Notes on an antibody interface against a translation elongation factor-like protein

The target in these notes was a translation elongation factor-like protein, and the site posed a mixed chemical problem. Its strands offered a nonpolar floor of valine, isoleucine, leucine and glycine, while the surrounding loops carried acidic residues, a histidine, an arginine and other polar groups. One binding surface had to suit both. The binder was an antibody Fv, with one heavy chain (VH) and one light chain (VL). Everything here was computational: the structures were computed models, and whether a mutation raised, lowered or preserved binding was also computed, not measured in an experiment. Residues were numbered sequentially along each chain as shown.

Target sequence: MPQLEKVGEVTHYYTRIGVAVVRVTAPLRVGDRIAIKGHTTSFEQTVESMQIEHEAIEEAKPGDLIGLKVVDRVREGDIVYKVVE

Starting binder, VH then VL: VH: EVQLLESGGGLVQPGGSLRLSCAASGFTLRRYSMAWVRQAPGKGLEWVSLLLAFNGSMYYADSVKGRFTISRDNSKNTLFLQMNRLRVEDTAVYFCVRLKFGGSFNFDLWGRGTLVTVSS VL: DIQMTQSPSTLSASVGDRVTMTCRASQTISKYLAWYQQKPGKAPKLLIYQASTLQSGIPSRFSGSGSGTEFTLTISSLQPDDVATYYCQQTDDLFTFGLGTKVEIK

The predicted pose of the binder on its target:
């Protein structure tokens, strides 16, 4: 089974545009495989784009509040995990 | 200096078309989500369109969907609004707006606006 | 669509008065509300975002509060420069503005 390392928590979701607001708690990079899990949420995706302020970023650091493009609905409180081998 | 400057407004008959331009200076337009907001004379503000920086997706208010098209030319650092099949109720000052993302979408930079009058 | 209702439509007060205006959303928008000031013939200016966060460069006499469906903008001591129309805007489900509150000096 793949190991999951917590990298953030969803604090909001913009339904119409498919963007999650994530408080990052561990390093996260474009290209990482992630799993987003909560009471009603369970899916995986590759990180394709992230933004902080007005700028696309390649790596998010602990403490960052980022916009993350997601492929499915998420909810406040859902946990973002990096999928590691 | 960071600014937005709209142009292309004017008088047009119902059913006509008009293309608005918004020149950005002091920042790279493609890095930001951008919007158009309009204000009819003596009335409040109405969001018209969004160009999302994350993936280039475009969104429209129901009142203009199918008639207006937002676009950009990154080589000219310019945002556009193509307005087709114009109606009298489209008469307004049109503002170009830059959005800043800090956990929410904030309309932090506004142009001066350009007046579009749709009248017979 | 989320509808935004502002009250009062017009507010008249004296210089130095504490001024409060309200904005109500037709459904919860959490804290995703912004306030704008617009003077005649000018573009709107962002004052407050996320209900209570003051935009850089805005005087501290402006403050915002609320969450869910009820929000307020307060000017702690009205100045002549504050004569304007104030708009709230929900930013949770695309964007909707209220109809505005016009503030006048008595």
């Amino acid at each position: 089974m793949p190991q999951l390392e917590k990298v953030g928590e969803v604090t909001h979701y913009y339904t119409r545009i498919g963007v999650a607001v994530v408080r990052v708690t561990a390093p996260l990079r474009v290209g990482d495989r992630i799993a987003i899990k909560g009471h009603t949420t369970s899916f995986e995706q590759t990180v394709e784009s992230m933004q902080i302020e007005h700028e696309a970023i390649e790596e998010a650091k602990p403490g960052d509040l980022i916009g993350l493009k997601v492929v499915d609905r998420v909810r406040e409180g859902d946990i973002v995990y990096k999928v590691v081998e | 200096e960071v600014q937005l400057l709209e142009s292309g407004g004017g008088l047009v008959q119902p059913g006509g078309s008009l293309r608005l331009s918004c020149a950005a200076s002091g920042f790279t337009l493609r890095r930001y989500s951008m919007a158009w907001v309009r204000q009819a004379p003596g009335k409040g503000l109405e969001w018209v369109s969004l160009l999302l920086a994350f993936n280039g997706s475009m969104y429209y208010a129901d009142s203009v969907k199918g008639r207006f098209t937002i676009s950009r030319d990154n080589s000219k650092n310019t945002l556009f609004l193509q307005m087709n099949r114009l109606r009298v109720e489209d008469t307004a000052v049109y503002f170009c707006v830059r959005l800043k993302f800090g956990g929410s979408f904030n309309f932090d930079l506004w142009g001066r606006g350009t007046l579009v009058t749709v009248s017979s | 669509d989320i509808q935004m209702t502002q009250s009062p439509s017009t507010l008249s007060a004296s210089v130095g008065d504490r001024v409060t205006m309200t904005c109500r959303a037709s459904q919860t928008i959490s804290k995703y509300l912004a306030w704008y000031q617009q003077k005649p013939g000018k573009a709107p200016k962002l004052l407050i975002y996320q209900a209570s966060t003051l935009q850089s460069g805005i005087p501290s006499r402006f403050s915002g509060s609320g969450s869910g469906t009820e929000f307020t903008l307060t000017i702690s001591s009205l100045q002549p420069d504050d004569v304007a129309t104030y708009y709230c805007q929900q930013t949770d489900d695309l964007f909707t503005f209220g109809l505005g509150t016009k503030v006048e000096i008595k």

In the starting model, VH Phe54 in CDR-H2 lay against target Val19, Gln51 and Gly67, and VH Phe101 in CDR-H3 covered Ile66 and Gly67 while its backbone bonded to that of Glu53. VH Leu52 and Tyr59 met Ile17. At the rim, VH Arg31 formed a salt bridge with Glu55, and VL Asp93 formed one with Arg16. VL Tyr32 rested on His12 and Tyr14. This binder was the current lead at the outset.

The first design carried two VH mutations, leucine 52 to glutamate and phenylalanine 101 to aspartate. It was far inferior to the current lead by the score, so the lead stood. Leu52 had touched Ile17 and Phe101 had covered Ile66 and Gly67; with both replaced, the model no longer settled on a reliable placement. A likely reason is that two acids were a poor match for a nonpolar floor, though their effects cannot be separated.

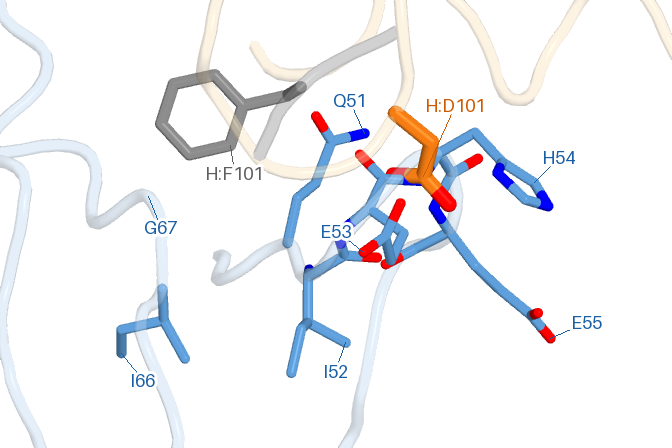
VH phenylalanine 101 to aspartate, laid onto the earlier design's pose, with the old side chain gray, the new one orange and target residues Gln51, Ile52, Glu53, His54, Glu55, Ile66 and Gly67 blue. Each close-up shows one of several predicted models, with close polar atoms joined by dashes; the text counts only contacts that most of the models share.

The next design made one mutation, VH asparagine 55 to serine, in CDR-H2. By the score it was level with the current lead, which was kept. Asn55 had rested against target Lys69, and Ser55 did the same; VH Phe101 also picked up contact with Gln51. The amide of Asn55 was probably contributing little, since a smaller polar side chain served as well.

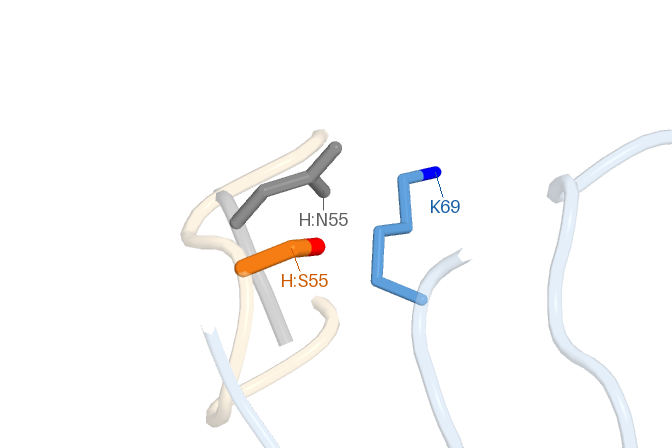
VH asparagine 55 to serine, with target Lys69.

Two VL mutations followed, tyrosine 32 to asparagine in CDR-L1 and aspartate 93 to glutamate in CDR-L3. The score placed this design far inferior, and the lead was unchanged. Tyr32 had covered His12 and Tyr14, and Asp93 had paired with Arg16, but the variant gave no dependable pose in which to see the replacements. Glutamate kept the negative charge, so the loss of an aromatic ring at 32 may have mattered more, but this design could not prove it.

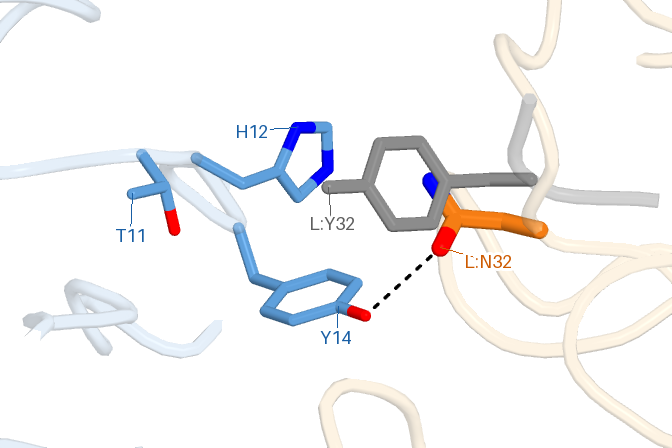
VL tyrosine 32 to asparagine, with target Thr11, His12 and Tyr14.

Four mutations were then combined: VH tyrosine 32 to phenylalanine, and VL aspartate 92 to glutamate, aspartate 93 to asparagine and leucine 94 to alanine. Again the design was far inferior by the score and was dropped. In the lead, VH Tyr32 touched His54, VL Asp92 hydrogen-bonded to His12, and VL Asp93 and Leu94 both engaged Arg16. The variant's placement was too uncertain to show what replaced them. Asn93 could not supply the negative charge that had faced Arg16, which is one plausible cause among four mutations.

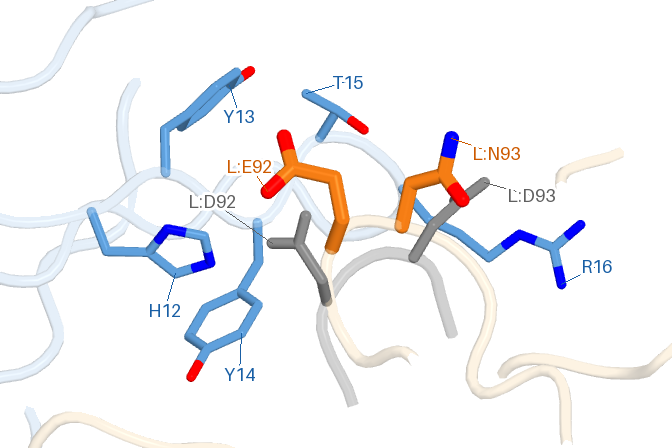
VL aspartate 92 to glutamate and aspartate 93 to asparagine, with target His12, Tyr13, Tyr14, Thr15 and Arg16.

The next design changed only VH: alanine 53 to threonine, phenylalanine 54 to glycine, phenylalanine 101 to tyrosine and glycine 103 to histidine. It was far inferior to the current lead by the score, and the lead stayed in place. Ala53 had only grazed Gln51, but Phe54 and Phe101 had covered much of the nonpolar floor, and the backbone of Gly103 had bonded to Tyr14. None of this could be traced in the variant, whose pose was unreliable. Glycine at 54 left no side chain to cover the floor, which may have contributed.

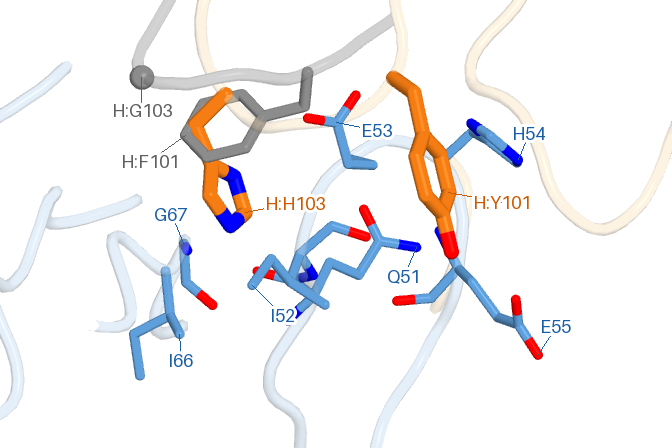
VH phenylalanine 101 to tyrosine and glycine 103 to histidine, laid onto the earlier design's pose, with target Gln51, Ile52, Glu53, His54, Glu55, Ile66 and Gly67.

Another set of four joined VH leucine 52 to tyrosine, phenylalanine 101 to leucine and serine 104 to valine with VL aspartate 92 to serine. This too was far inferior by the score, and nothing was carried forward. The affected contacts were those of Leu52 with Ile17, Phe101 with Ile66, Gly67 and Glu53, and VL Asp92 with His12; Ser104 had merely brushed Tyr14. Without a trustworthy pose, the contacts could not say which mutation did the harm.

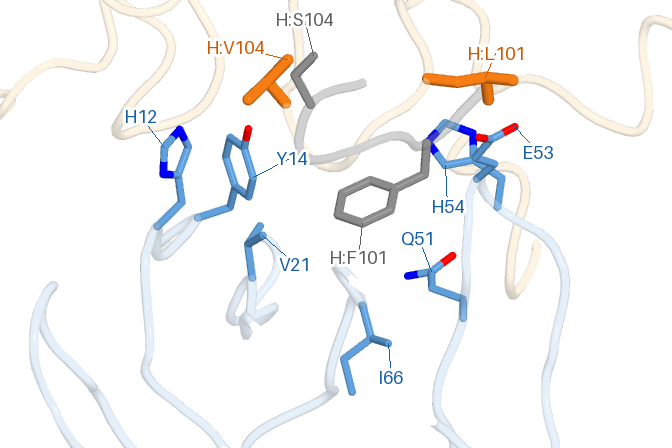
VH phenylalanine 101 to leucine and serine 104 to valine, with target His12, Tyr14, Val21, Gln51, Glu53, His54 and Ile66.

A single mutation came next, VH phenylalanine 54 to leucine. This design was superior by the score and became the current lead. Phe54 had touched Val19, Gln51 and Gly67. Leu54 kept the first two, gave up Gly67, and reached Ser49, Met50 and Lys69, with a hydrogen bond from its own backbone to Ser49. The gain probably reflects a side chain that stayed nonpolar but was less bulky. Because nothing else was mutated, the credit belonged to this change.

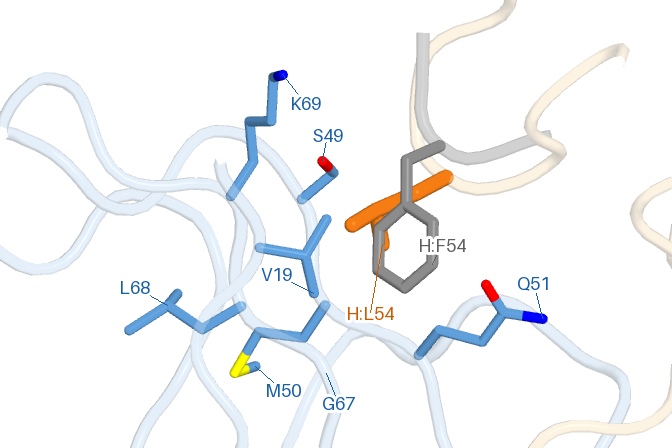
VH phenylalanine 54 to leucine, with target Val19, Ser49, Met50, Gln51, Gly67, Leu68 and Lys69.

On that background, VH arginine 31 to lysine and asparagine 55 to aspartate were tried together. The pair was superior by the score, and both mutations were carried forward. The salt bridge from Arg31 to Glu55 was lost, leaving Lys31 only lightly in touch with Gln51, His54 and Glu55. Asp55, in contrast, formed a salt bridge with Lys69 where Asn55 had simply rested on it, and Leu54 gained contact with Leu68. The new opposite-charge pair may account for the improvement, but the two mutations were not tested apart.

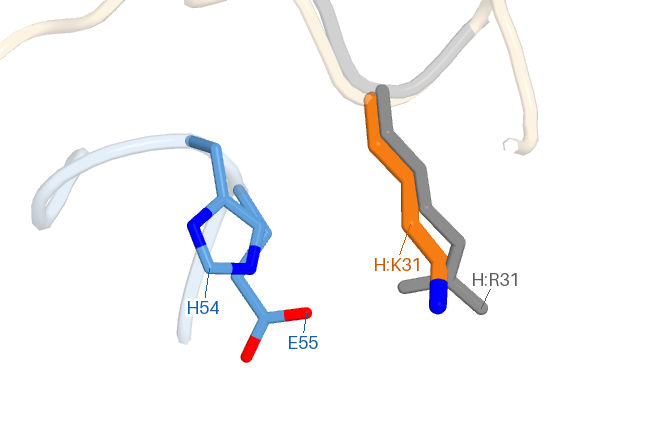
VH arginine 31 to lysine, with target His54 and Glu55.

Four mutations followed: VH lysine 31 to histidine, tyrosine 32 to threonine and leucine 54 to glutamine, and VL tyrosine 32 to histidine. The design was far inferior by the score, and the lead was retained. Here the contacts could be read, and several looked favorable: His31 met Glu55 and bonded backbone to backbone with Ala56, Thr32 hydrogen-bonded to the backbone of His54, and VL His32 still rested on His12. Gln54 bonded to the backbones of Ser49 and Gly67 but no longer covered Val19, and the backbone bond from VH Gly103 to Tyr14 disappeared. A polar side chain in a nonpolar spot may have been costly, yet the contacts did not fully explain so large a drop.

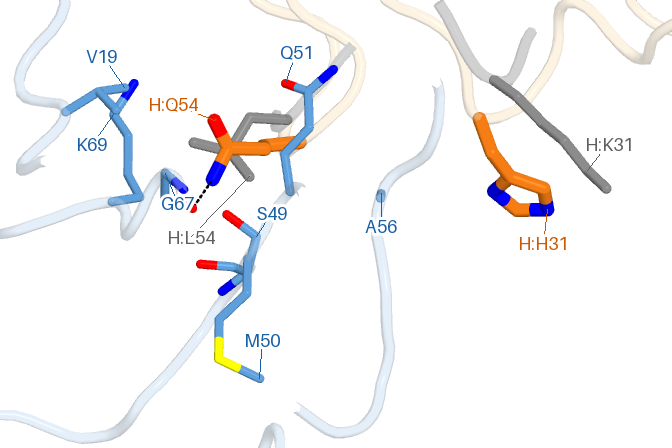
VH leucine 54 to glutamine and lysine 31 to histidine, with target Val19, Ser49, Met50, Gln51, Ala56, Gly67 and Lys69.

The next set was VH tyrosine 32 to alanine, serine 33 to threonine and lysine 100 to methionine, with VL aspartate 92 to tyrosine. By the score it was superior, and all four mutations entered the current lead. Ala32 barely met His54, where Tyr32 had rested, but Met100 now covered that histidine and Thr33 hydrogen-bonded to Gln51. VL Tyr92 lay against His12 and bonded to it through its backbone, replacing the hydrogen bond of Asp92. Elsewhere Lys31 gained a backbone-to-backbone bond with Ala56, while Leu54 lost Leu68 and Lys69. Added nonpolar and aromatic cover over the two histidines may have helped, as a shared effect.

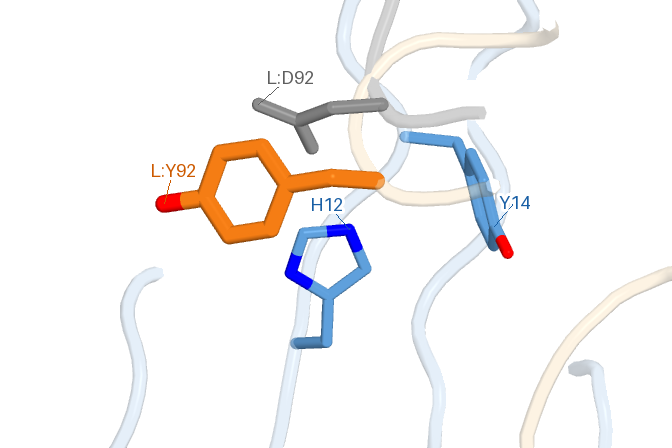
VL aspartate 92 to tyrosine, with target His12 and Tyr14.

VH leucine 99 to asparagine and phenylalanine 101 to tyrosine were then paired. The result was inferior by the score, and the lead held. Asn99 kept the same faint contacts as Leu99. Tyr101 gained a side-chain hydrogen bond to the backbone of Ile66 but lost Val21 and Leu65, and VH Phe105 gave up its backbone bond to Tyr14. The added polarity of tyrosine may have suited the nonpolar floor less well, though the two mutations were not separated.

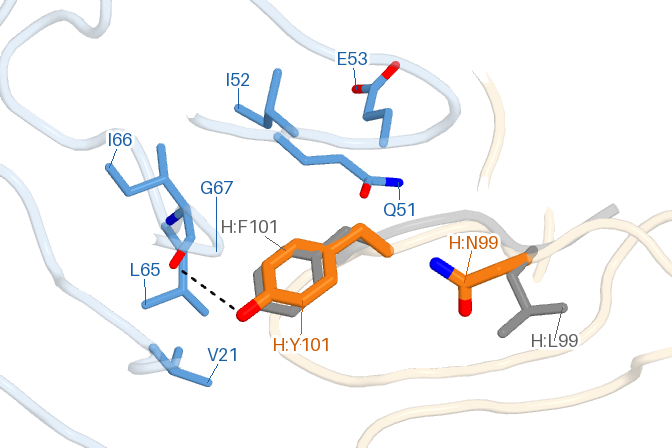
VH phenylalanine 101 to tyrosine and leucine 99 to asparagine, with target Val21, Gln51, Ile52, Glu53, Leu65, Ile66 and Gly67.

A lone VL mutation, threonine 91 to valine in CDR-L3, was inferior to the current lead by the score and was not kept. The backbone of residue 91 bonded to Tyr14 before and after. The only contact lost was that of VH Phe105 with Ile17, which is thin ground for an explanation.

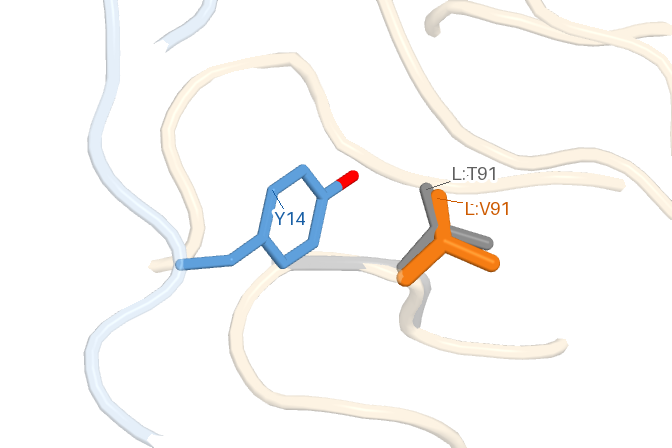
VL threonine 91 to valine, with target Tyr14.

VH tyrosine 59 to phenylalanine, also alone, came out equivalent to the lead by the score, and the lead was left as it was. Both side chains rested on Ile17. Tyrosine's hydroxyl was therefore probably doing little, and the aromatic ring was what the two had in common.

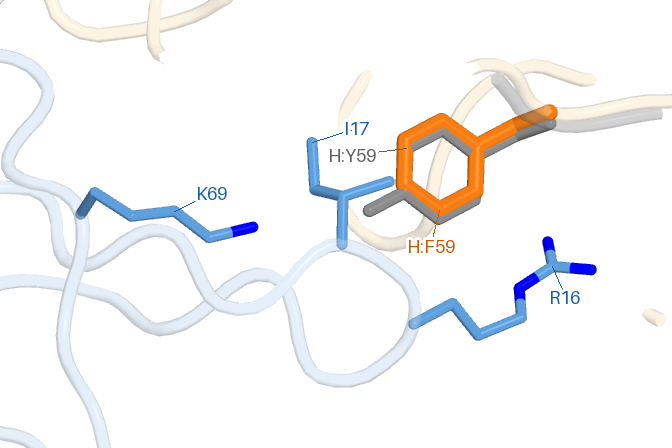
VH tyrosine 59 to phenylalanine, with target Arg16, Ile17 and Lys69.

Next came VH phenylalanine 101 to leucine and glycine 102 to alanine, with VL serine 30 to aspartate. The design was superior by the score, and it became the current lead with all three mutations. Leu101 covered Gln51 and Ile66, fewer residues than Phe101, but kept the backbone-to-backbone bond with Glu53. Ala102 lightly met Glu53 and Leu65, and VL Tyr32 gained a side-chain hydrogen bond to the backbone of Thr11. VL Asp30 sat near Glu76, a like charge that would be expected to repel, so the contacts at that position did not explain the gain. Leucine 101 had also appeared in an earlier, far inferior set of four, so its effect may have depended on its company or on the background.

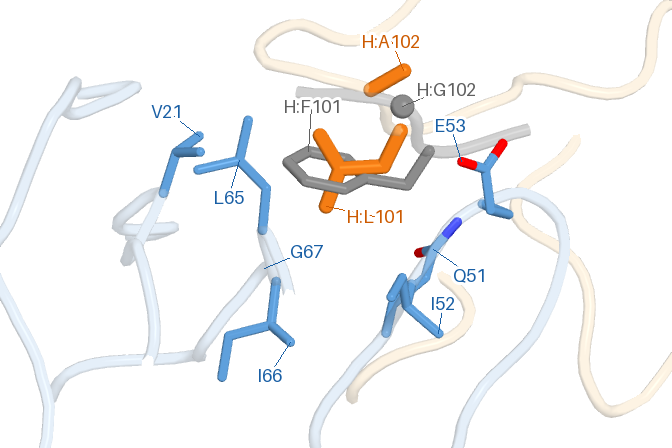
VH phenylalanine 101 to leucine and glycine 102 to alanine, with target Val21, Gln51, Ile52, Glu53, Leu65, Ile66 and Gly67.

Two basic residues were exchanged in the following design, VH lysine 31 to arginine and arginine 98 to lysine. It was inferior by the score, so the lead remained. Arg31 formed a salt bridge with Glu55 and added a side-chain hydrogen bond to the backbone of Ala56. Lys98 still touched His54 but lost the hydrogen bond that Arg98 had made. That loss may have outweighed the gain at 31, even though charge was preserved at both positions.

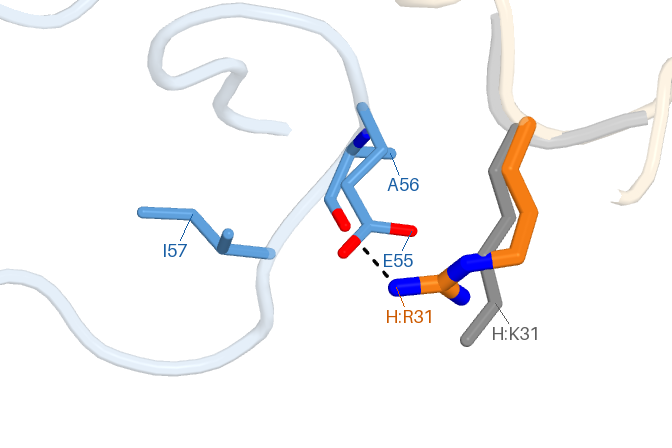
VH lysine 31 to arginine, with target Glu55, Ala56 and Ile57.

Arginine 98 to lysine returned beside VH phenylalanine 105 to isoleucine and VL tyrosine 92 to alanine. This design was also inferior by the score and was set aside. Lys98 again lost the hydrogen bond to His54. Ile105 kept its backbone bond to Tyr14 but no longer touched Val19, and VL Ala92 kept its backbone bond to His12 without the side-chain cover. The loss of two aromatic rings was a reasonable suspect, with the share of each unknown.

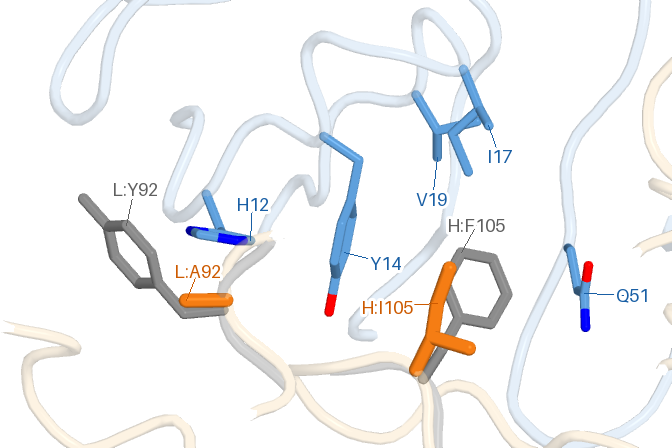
VH phenylalanine 105 to isoleucine and VL tyrosine 92 to alanine, with target His12, Tyr14, Ile17, Val19 and Gln51.

VH serine 104 to glycine was made alone and was neither superior nor inferior by the score; the lead was unchanged. Both residues only skimmed Tyr14. Leu101 exchanged contact with Gln51 for Glu53, and Leu54 reached Leu68. The serine side chain probably contributed little.

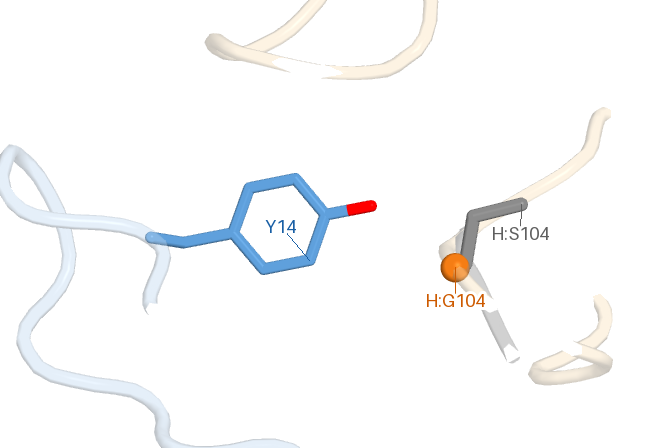
VH serine 104 to glycine, with target Tyr14.

The same glycine was then joined by VL threonine 91 to valine. The pair matched the current lead by the score, and neither mutation was adopted. Gly104 still grazed Tyr14, and Val91 kept the backbone bond to it. Valine 91 had been inferior on the earlier background, so its cost appeared small or dependent on its surroundings.

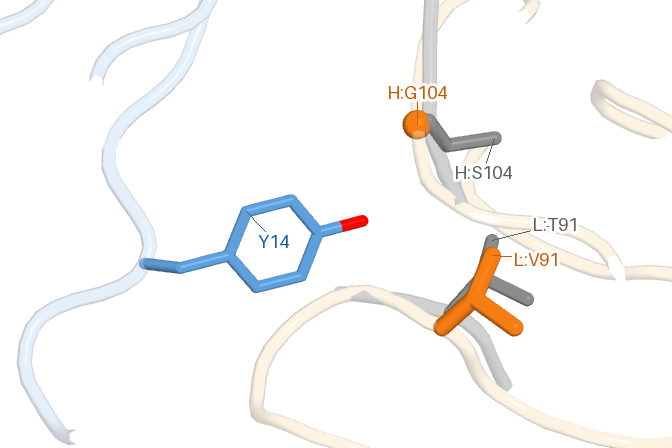
VL threonine 91 to valine and VH serine 104 to glycine, with target Tyr14.

The overall best was therefore the design that introduced VH leucine 101, VH alanine 102 and VL aspartate 30 on top of the earlier gains. It was far superior to the starting binder by the score, and its modelled interface was confident. Whether it binds in reality remained unknown.

Best design, VH then VL: VH: EVQLLESGGGLVQPGGSLRLSCAASGFTLRKATMAWVRQAPGKGLEWVSLLLALDGSMYYADSVKGRFTISRDNSKNTLFLQMNRLRVEDTAVYFCVRLMLAGSFNFDLWGRGTLVTVSS VL: DIQMTQSPSTLSASVGDRVTMTCRASQTIDKYLAWYQQKPGKAPKLLIYQASTLQSGIPSRFSGSGSGTEFTLTISSLQPDDVATYYCQQTYDLFTFGLGTKVEIK

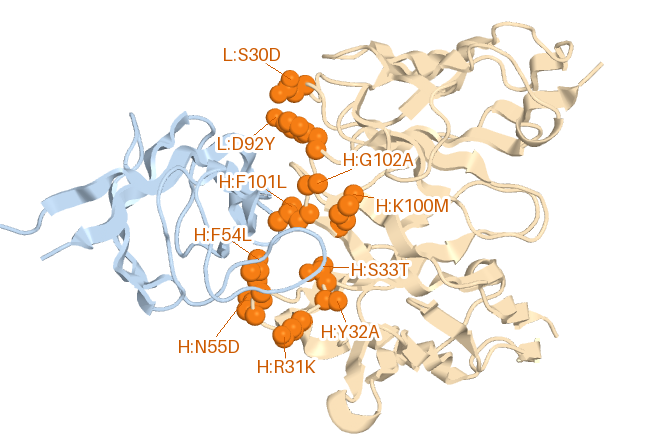
The whole final complex, with the target pale blue, the binder pale orange and the side chains that differ from the start shown as orange spheres.

Taken together, the predictions favored a nonpolar center. VH 54 carried the clearest lesson: leucine beat phenylalanine on its own, while glycine and glutamine appeared only in designs that fell far behind. VH 101 also favored a nonpolar side chain. Phenylalanine and leucine both served there, whereas aspartate and tyrosine occurred only in losing combinations. Around them, VH Leu50, Leu52 and Tyr59 covered Ile17 and Val19, and position 59 seemed to need only its ring.

At the rim, the predictions favored matched charge. An acid at VH 55 faced Lys69, and VL Asp93 faced Arg16; both designs that altered Asp93 were far inferior, though always with other mutations. A basic residue at VH 31 suited the neighborhood of Glu55, with the choice between lysine and arginine unsettled. Arginine at VH 98 was favored for His54, since lysine lost its hydrogen bond in two inferior designs. Aromatic residues at VL 32 and VL 92 suited His12, and VH Phe105 suited Tyr14 and Val19, again with the doubt that comes from combined mutations.

What the predictions advised against was acid or extra polarity over the nonpolar floor, and loss of the rings near His12. VL Asp30, close to Glu76, was part of the best design but was no model to copy on charge grounds. VH 104 tolerated glycine, and VL 91 seemed to matter mainly for its backbone bond to Tyr14.